The starting design was an 80-residue helical minibinder against the UPF0102 protein DCZ84_01225, from the Parcubacteria group.

Target sequence: MSDTKKQKIGALGEEHVATELIRRGHKIVDRNYCKPWGELDIVSMHENCIHFIEVKTVTRVTSSPHDYEAFENIHPWKRKRLGRIVRTYLLDKRIGDSIDWQIDAVSVTLDPDGGLLAMDFLEDIIL

Starting design: DPDFDRRLDPEYQAISALAERLIAAAEARRAREGATPEVMYLLSRLYKLRELLAEVANDPDADGTFFLVPHHVRRIARQQ

Predicted structure:
Amino acid sequence: MSDTKKQKIGALGEEHVATELIRRGHKIVDRNYCKPWGELDIVSMHENCIHFIEVKTVTRVTSSPHDYEAFENIHPWKRKRLGRIVRTYLLDKRIGDSIDWQIDAVSVTLDPDGGLLAMDFLEDIIL
Amino acid sequence: DPDFDRRLDPEYQAISALAERLIAAAEARRAREGATPEVMYLLSRLYKLRELLAEVANDPDADGTFFLVPHHVRRIARQQ
Repeated sequence: MSDTKKQKIGALGEEHVATELIRRGHKIVDRNYCKPWGELDIVSMHENCIHFIEVKTVTRVTSSPHDYEAFENIHPWKRKRLGRIVRTYLLDKRIGDSIDWQIDAVSVTLDPDGGLLAMDFLEDIIL
Repeated sequence: DPDFDRRLDPEYQAISALAERLIAAAEARRAREGATPEVMYLLSRLYKLRELLAEVANDPDADGTFFLVPHHVRRIARQQ
């Protein structure tokens, strides 16, 4: 799959997640927040808690449960990058200690035509 | 800095002590109730926290990872 097609598939996956978050009562605060040292896919607010949502999108004929393990076992350098960008975001937006935040992972499985096959939320992950 | 040691940091010490108490309590619960899915999930999360604390202990470049740890500990404590 070409890099451009991977980018389009990833963008479709993120759109599916954003739509579902809105349905669940989240307010989308930011999308694709990017700095030279890291990036955040989706940032939302729900019940006075900021959610930093990392999205992984795959294209398959059928869904696979193994994508959860990939999110739970993030390599140390990816953890350092995520922690740095989350800290940057909180400081940049002047978010104080009174507002809770958490990191969620969402696995999206699409068919080859971009249709949604599965969406699995893993809330409040330990990195 | 070759002498960097986050284990000298009072915040690290407090988080580590809480993690140890939660692990001990969860292991005691496992001994009483057996390896139910809920108990084993809790232990798995707590063991990951202990591993993360060990990872950041001597790494001065791990401030970002350590920054995340306090919120995970609060989340675990609130779920009890």

All structures and binding effects described here were computed, not measured.

From the binder's third helix, Phe67, Leu68 and His71 covered a largely hydrophobic target patch that included Leu90, Trp101 and Ile103. Binder Glu55 and Asp59 formed salt bridges with target Arg79 and Lys80, respectively, while Arg45 on the binder's second helix hydrogen-bonded to the backbone of target Asp124.

## Variant 1

R45F+H71M+R74N weakened the modelled interaction. No reliable pose emerged, but phenylalanine cannot donate the hydrogen bond that Arg45 had given target Asp124, which may have contributed.

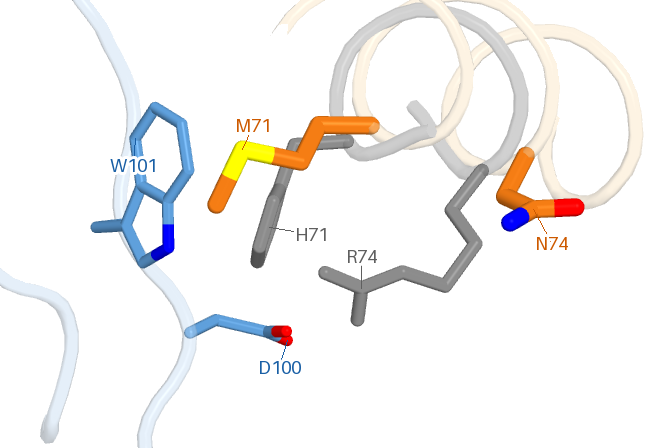
H71M+R74N overlaid on the earlier pose, with old side chains gray, new ones orange, and target Asp100 and Trp101 blue. Each close-up shows one of several predicted models, with close polar atoms joined by dashes; only those that persist from model to model count as bonds in the text.

## Variant 2

L49Y+L68K+R78P was expected to be a weaker binder, and its placement was uncertain. Lysine brought charge where Leu68 had touched hydrophobic target Ile103 and Leu127, and proline may have disturbed the third helix.

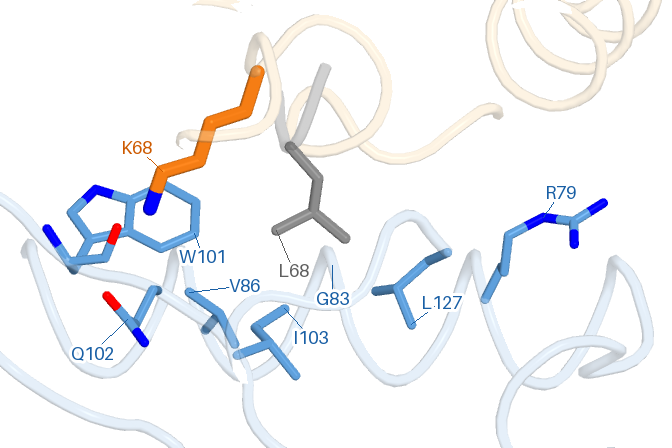
L68K overlaid on the earlier pose, near target Gly83, Ile103 and Leu127.

## Variant 3

With D59E+H71L+I76E, predicted binding weakened. The substitutions altered the partners of target Lys80 and Trp101, but without a dependable pose the cause remained unclear.

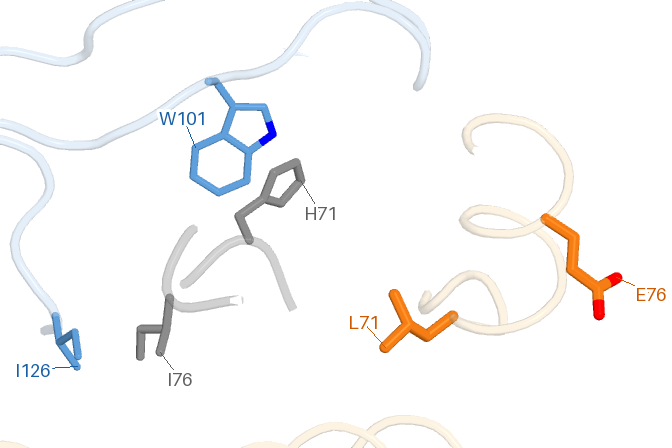
H71L+I76E overlaid on the earlier pose, near target Trp101 and Ile126.

## Variant 4

E38A+H71F made the modelled interaction much stronger, giving a new best design so far. Phe71 lay against target Trp101, as histidine had, and position 38 made no lasting contact. Binder Leu52 gained packing against target Arg79, and binder Asp61 a backbone hydrogen bond to target Arg84. Phenylalanine plausibly suited its aromatic neighbour, but neither substitution was tested alone.

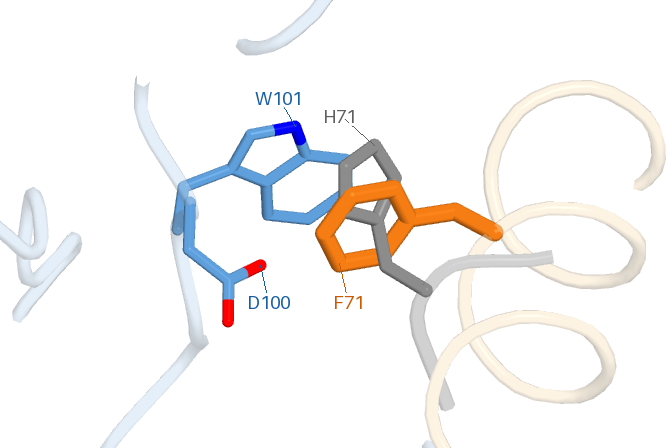
H71F beside target Asp100 and Trp101.

## Variant 5

R30L+K48R left predicted binding essentially unchanged and was not kept. Position 30 lay outside the interface. Arg48 reached target Ile126 and the Leu127 backbone but, like lysine, sat near the positive target Arg79. Lost contacts, including binder Asp63's salt bridge to target Arg84, may have offset the gains.

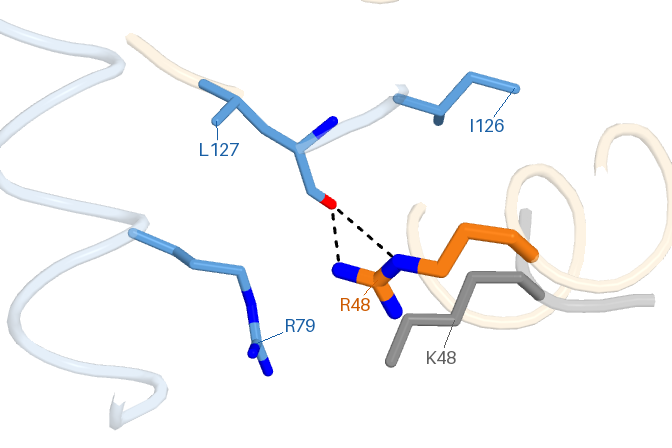
K48R near target Arg79, Ile126 and Leu127.

## Variant 6

The modelled interaction became much weaker with K48W+D61W. Trp48 removed the like-charge pairing and touched target Ile126 and Leu127, while Trp61 kept the loop's backbone hydrogen bond to target Arg84. These contacts did not explain the decline.

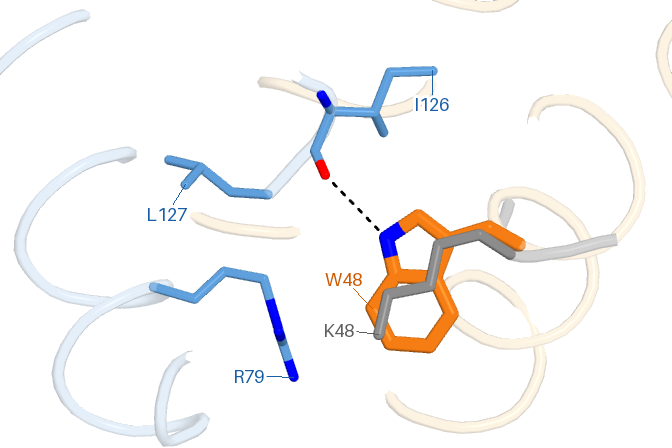
K48W near target Arg79, Ile126 and Leu127.

## Variant 7

K48R+V56I+F71H was expected to bind far more weakly. Arg48 and His71 added hydrogen bonds to target Leu127 and Asp100, and Ile56 stayed off the interface. However, the binder shifted and lost its Arg45 and Asp61 hydrogen bonds, perhaps outweighing those additions.

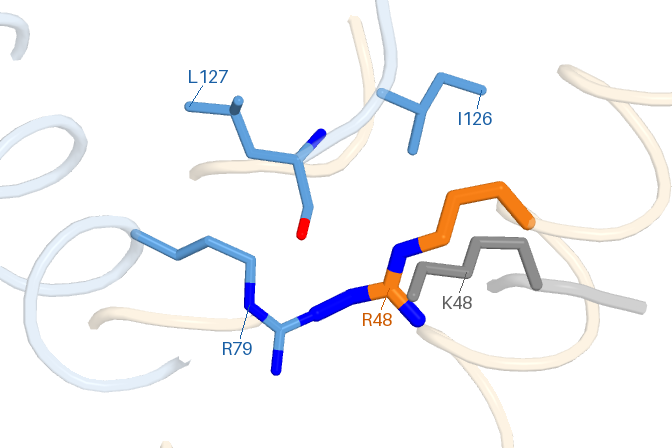
K48R beside target Arg79, Ile126 and Leu127.

## Variant 8

A62Q+T65D greatly weakened the modelled interaction. Binder Thr65 had rested against target Arg79, whereas Asp65 met target Lys80, and Gln62 found no stable partner. Lys80 traded its salt bridge with binder Asp59 for one with Asp61, suggesting that the loop's charge pairing had been upset.

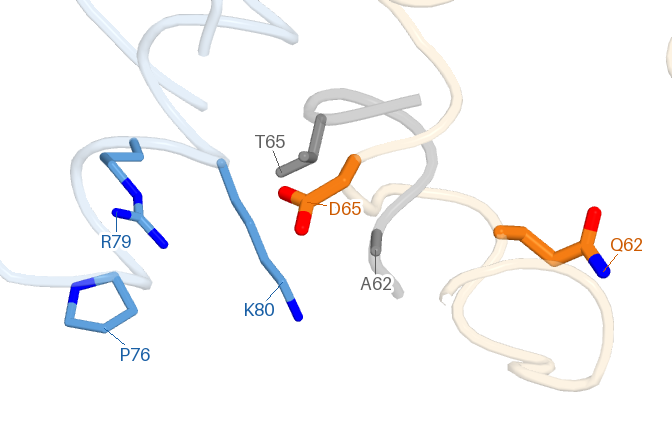
A62Q+T65D near target Pro76, Arg79 and Lys80.

## Variant 9

Predicted binding fell sharply with D59E+Q79R, and the binder could not be placed reliably. Its Gln79 had made no lasting contact, but Asp59 had paired with target Lys80. Glutamate keeps that charge, so side-chain length may have mattered.

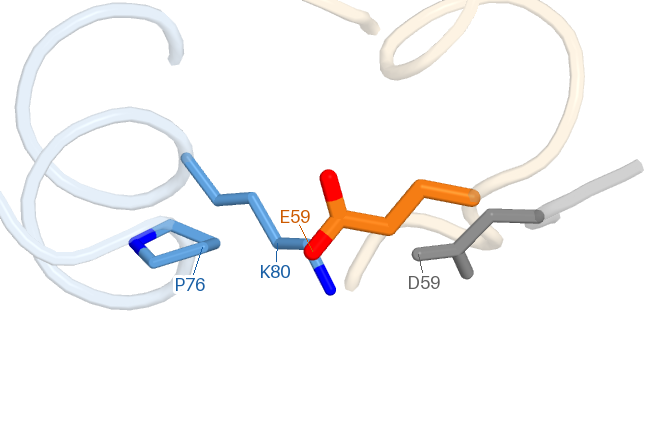
D59E overlaid on the earlier pose, near target Pro76 and Lys80.

## Variant 10

E55L+F67I gave a much weaker modelled interaction. Leucine could not maintain the salt bridge to target Arg79, and the smaller Ile67 lost the ring's contacts with target Val86, Leu90 and Trp101. The binder shifted, consistent with losing two anchors.

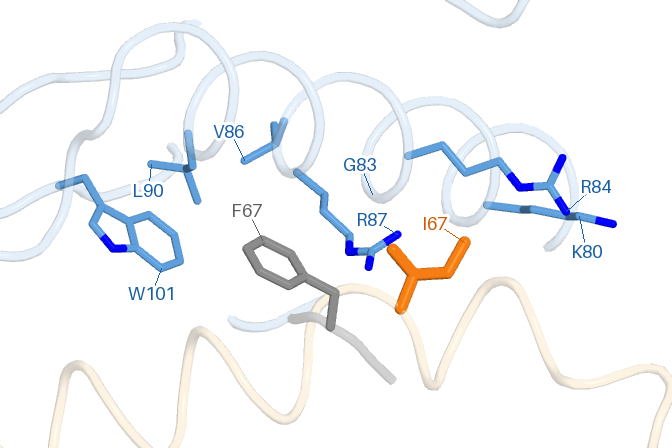
F67I among target Arg84, Val86, Arg87, Leu90 and Trp101.

## Variant 11

D59Q+A62Q+F67K was expected to be a far weaker binder and yielded no trustworthy pose. It neutralised the partner of target Lys80 and replaced a well-packed ring with a positive charge near target Arg87, both plausible penalties.

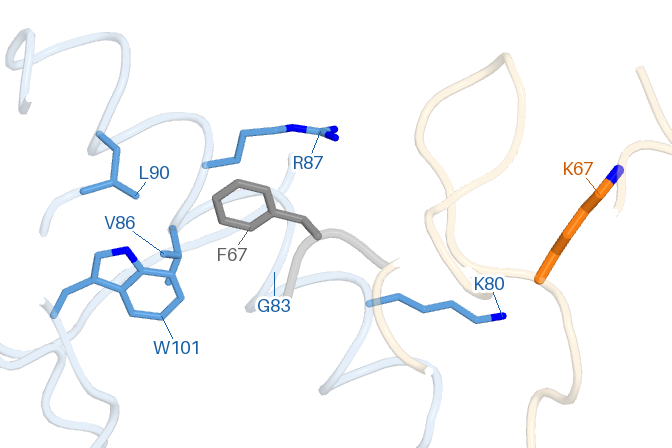
F67K overlaid on the earlier pose, near target Arg87, Leu90 and Trp101.

## Variant 12

With L49I+L52Q+R75H, the modelled interaction weakened greatly. Binder Arg75 had formed salt bridges with target Asp100 and Asp124, but the shorter, mostly neutral histidine offered only hydrogen bonds. Ile49 still touched target Ile126, while Gln52 exchanged packing against target Arg79 for a hydrogen bond to the target's Leu127 backbone. Either exchange could have been costly.

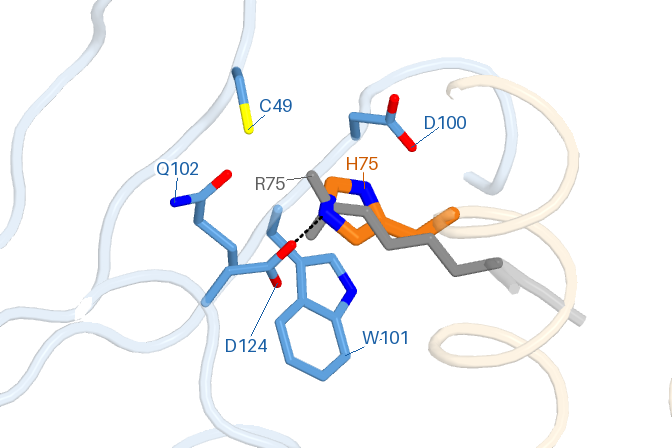
R75H near target Asp100, Gln102 and Asp124.

## Variant 13

K48Q+F67W+R75K weakened predicted binding. Gln48 removed a positive charge near target Arg79, but the bulkier Trp67 lost target Val86 and Trp101 while gaining Leu91. Lys75 bridged to target Asp124 but not Asp100, suggesting that arginine's broader head better spanned both acids.

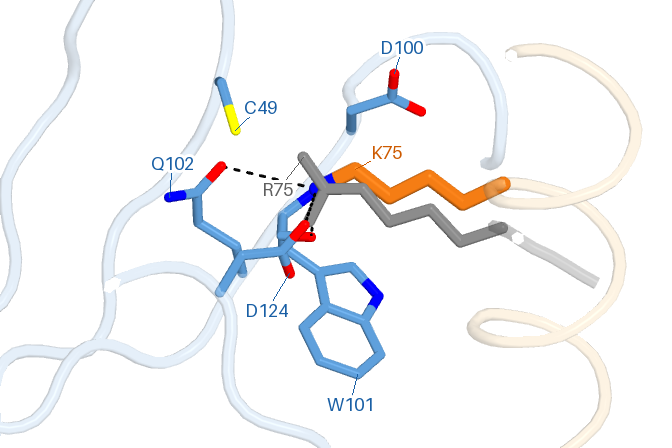
R75K near target Asp100, Gln102 and Asp124.

## Variant 14

For E55D+D59R+F71Y, the prediction was much weaker binding. Tyr71 added a hydrogen bond to the backbone of target Trp101. Shortening one binder acid and reversing the other's charge, however, removed their salt bridges to target Arg79 and Lys80, probably the larger effect.

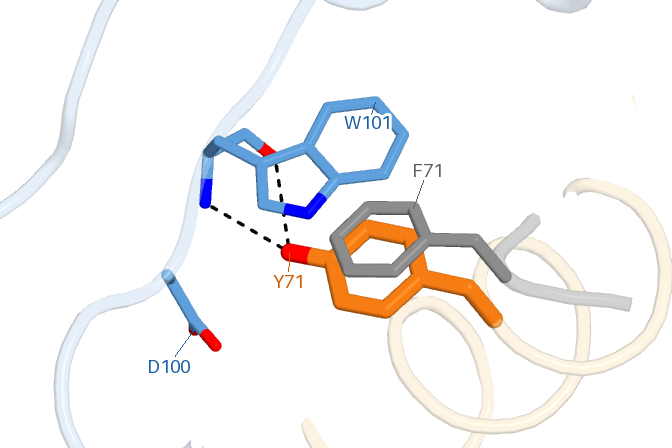
F71Y beside target Asp100 and Trp101.

## Variant 15

A35G+F71H+H72N strengthened the modelled interaction and became the best design so far. His71 kept the packing against target Trp101 and also hydrogen-bonded to its backbone. Asn72 touched target Ile126 as histidine had, now joined by binder Lys48, while Gly35 sat in a loop outside the interface. Since His71 also appeared in the start and variant 7, any benefit from it probably depended on context.

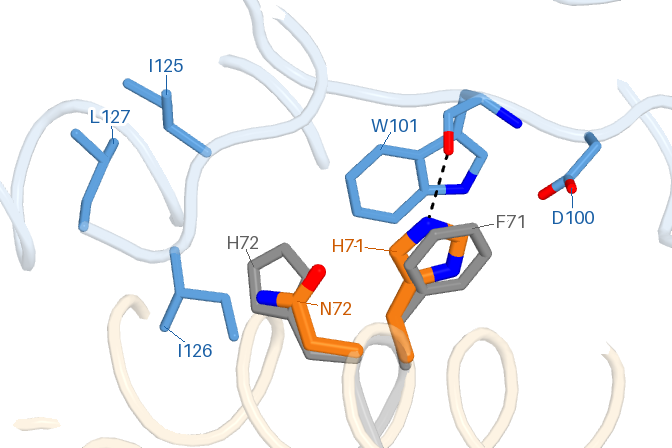
F71H+H72N near target Trp101 and Ile126.

## Variant 16

L8K+Y12F+A19L made no appreciable difference to predicted binding and was set aside. These positions, in or just before the binder's first helix, had no lasting target contact before or after.

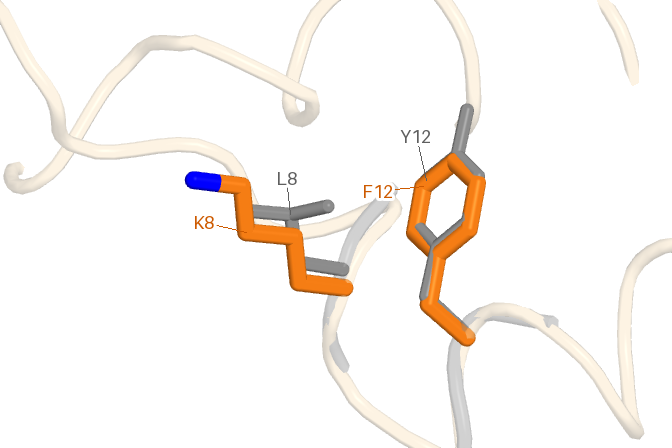
L8K+Y12F, with no target residue close enough to show.

## Variant 17

L52F+F67Y+L68F was expected to be a much weaker binder. Phe52 and Phe68 touched more of the target, including Leu127, but Tyr67 lost target Val86 and Leu90. Binder Asp61 and Asp63 also lost their polar links to target Arg84, so the extra bulk may have spoiled the fit.

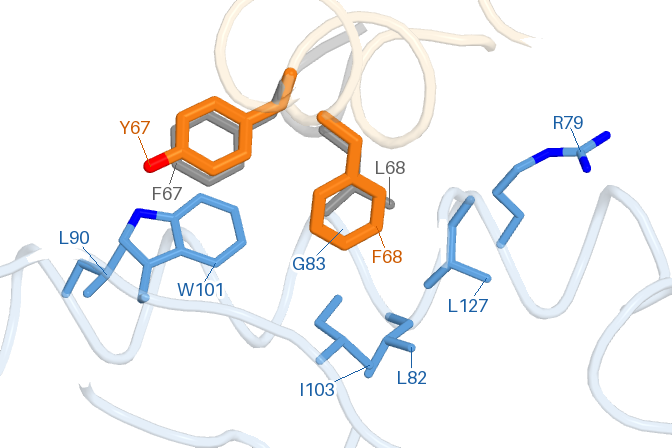
F67Y+L68F among target Leu90, Trp101, Ile103 and Leu127.

## Variant 18

D59N+R78E made the modelled interaction far weaker. Neutral Asn59 lost the salt bridge to target Lys80, and Glu78 turned another, with target Asp100, into a likely repulsion.

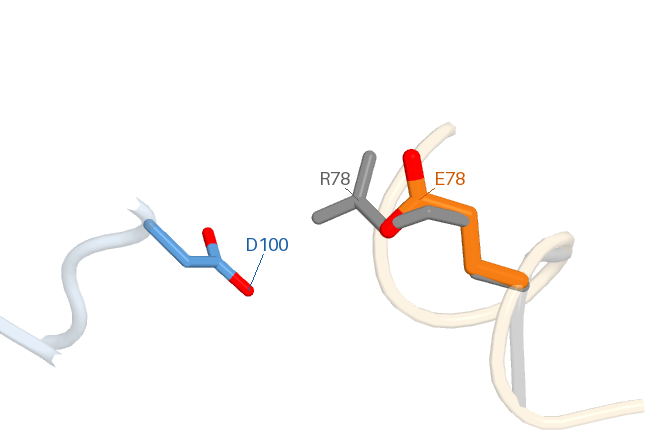
R78E beside target Asp100.

## What the target wants

The best design overall was variant 15, which differed from the start by A35G+E38A+H72N and was expected to be a much stronger binder.

Final design: DPDFDRRLDPEYQAISALAERLIAAAEARRAREGGTPAVMYLLSRLYKLRELLAEVANDPDADGTFFLVPHNVRRIARQQ

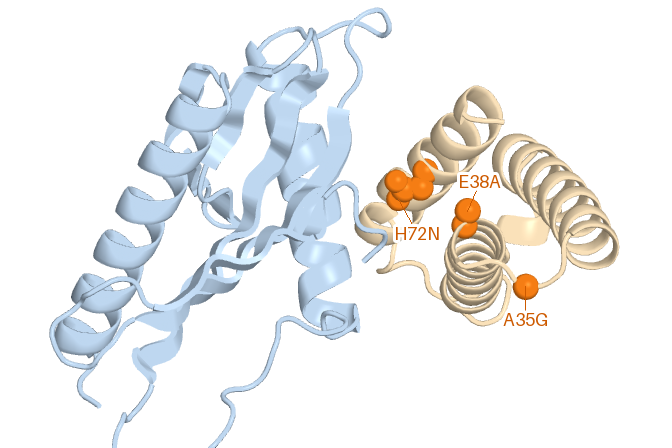
The final complex, with the target pale blue, the binder pale orange and side chains that differ from the start as orange spheres.

The predictions favored a hydrophobic centre flanked by matched charges, although substitutions always came in groups, so individual roles are inferred. In the centre, binder Phe67 fitted against target Val86, Arg87, Leu90 and Trp101, and binder Leu68 against target Gly83 and Trp101. Histidine or phenylalanine at binder position 71 also covered that tryptophan, while binder Leu49 and Asn72 met target Ile126.

On one flank, the predictions favored binder acids Glu55, Asp59 and Asp63 opposite target Arg79, Lys80 and Arg84. On the other, they favored binder Arg45, Arg75 and Arg78 facing target Asp124 and Asp100.

The changes to avoid were charge or extra bulk at binder positions 67 and 68, and removing or reversing the flanking charges. Even conservative swaps deserved caution: every variant that replaced binder Glu55, Asp59, Phe67, Leu68 or Arg75 was predicted to bind more weakly.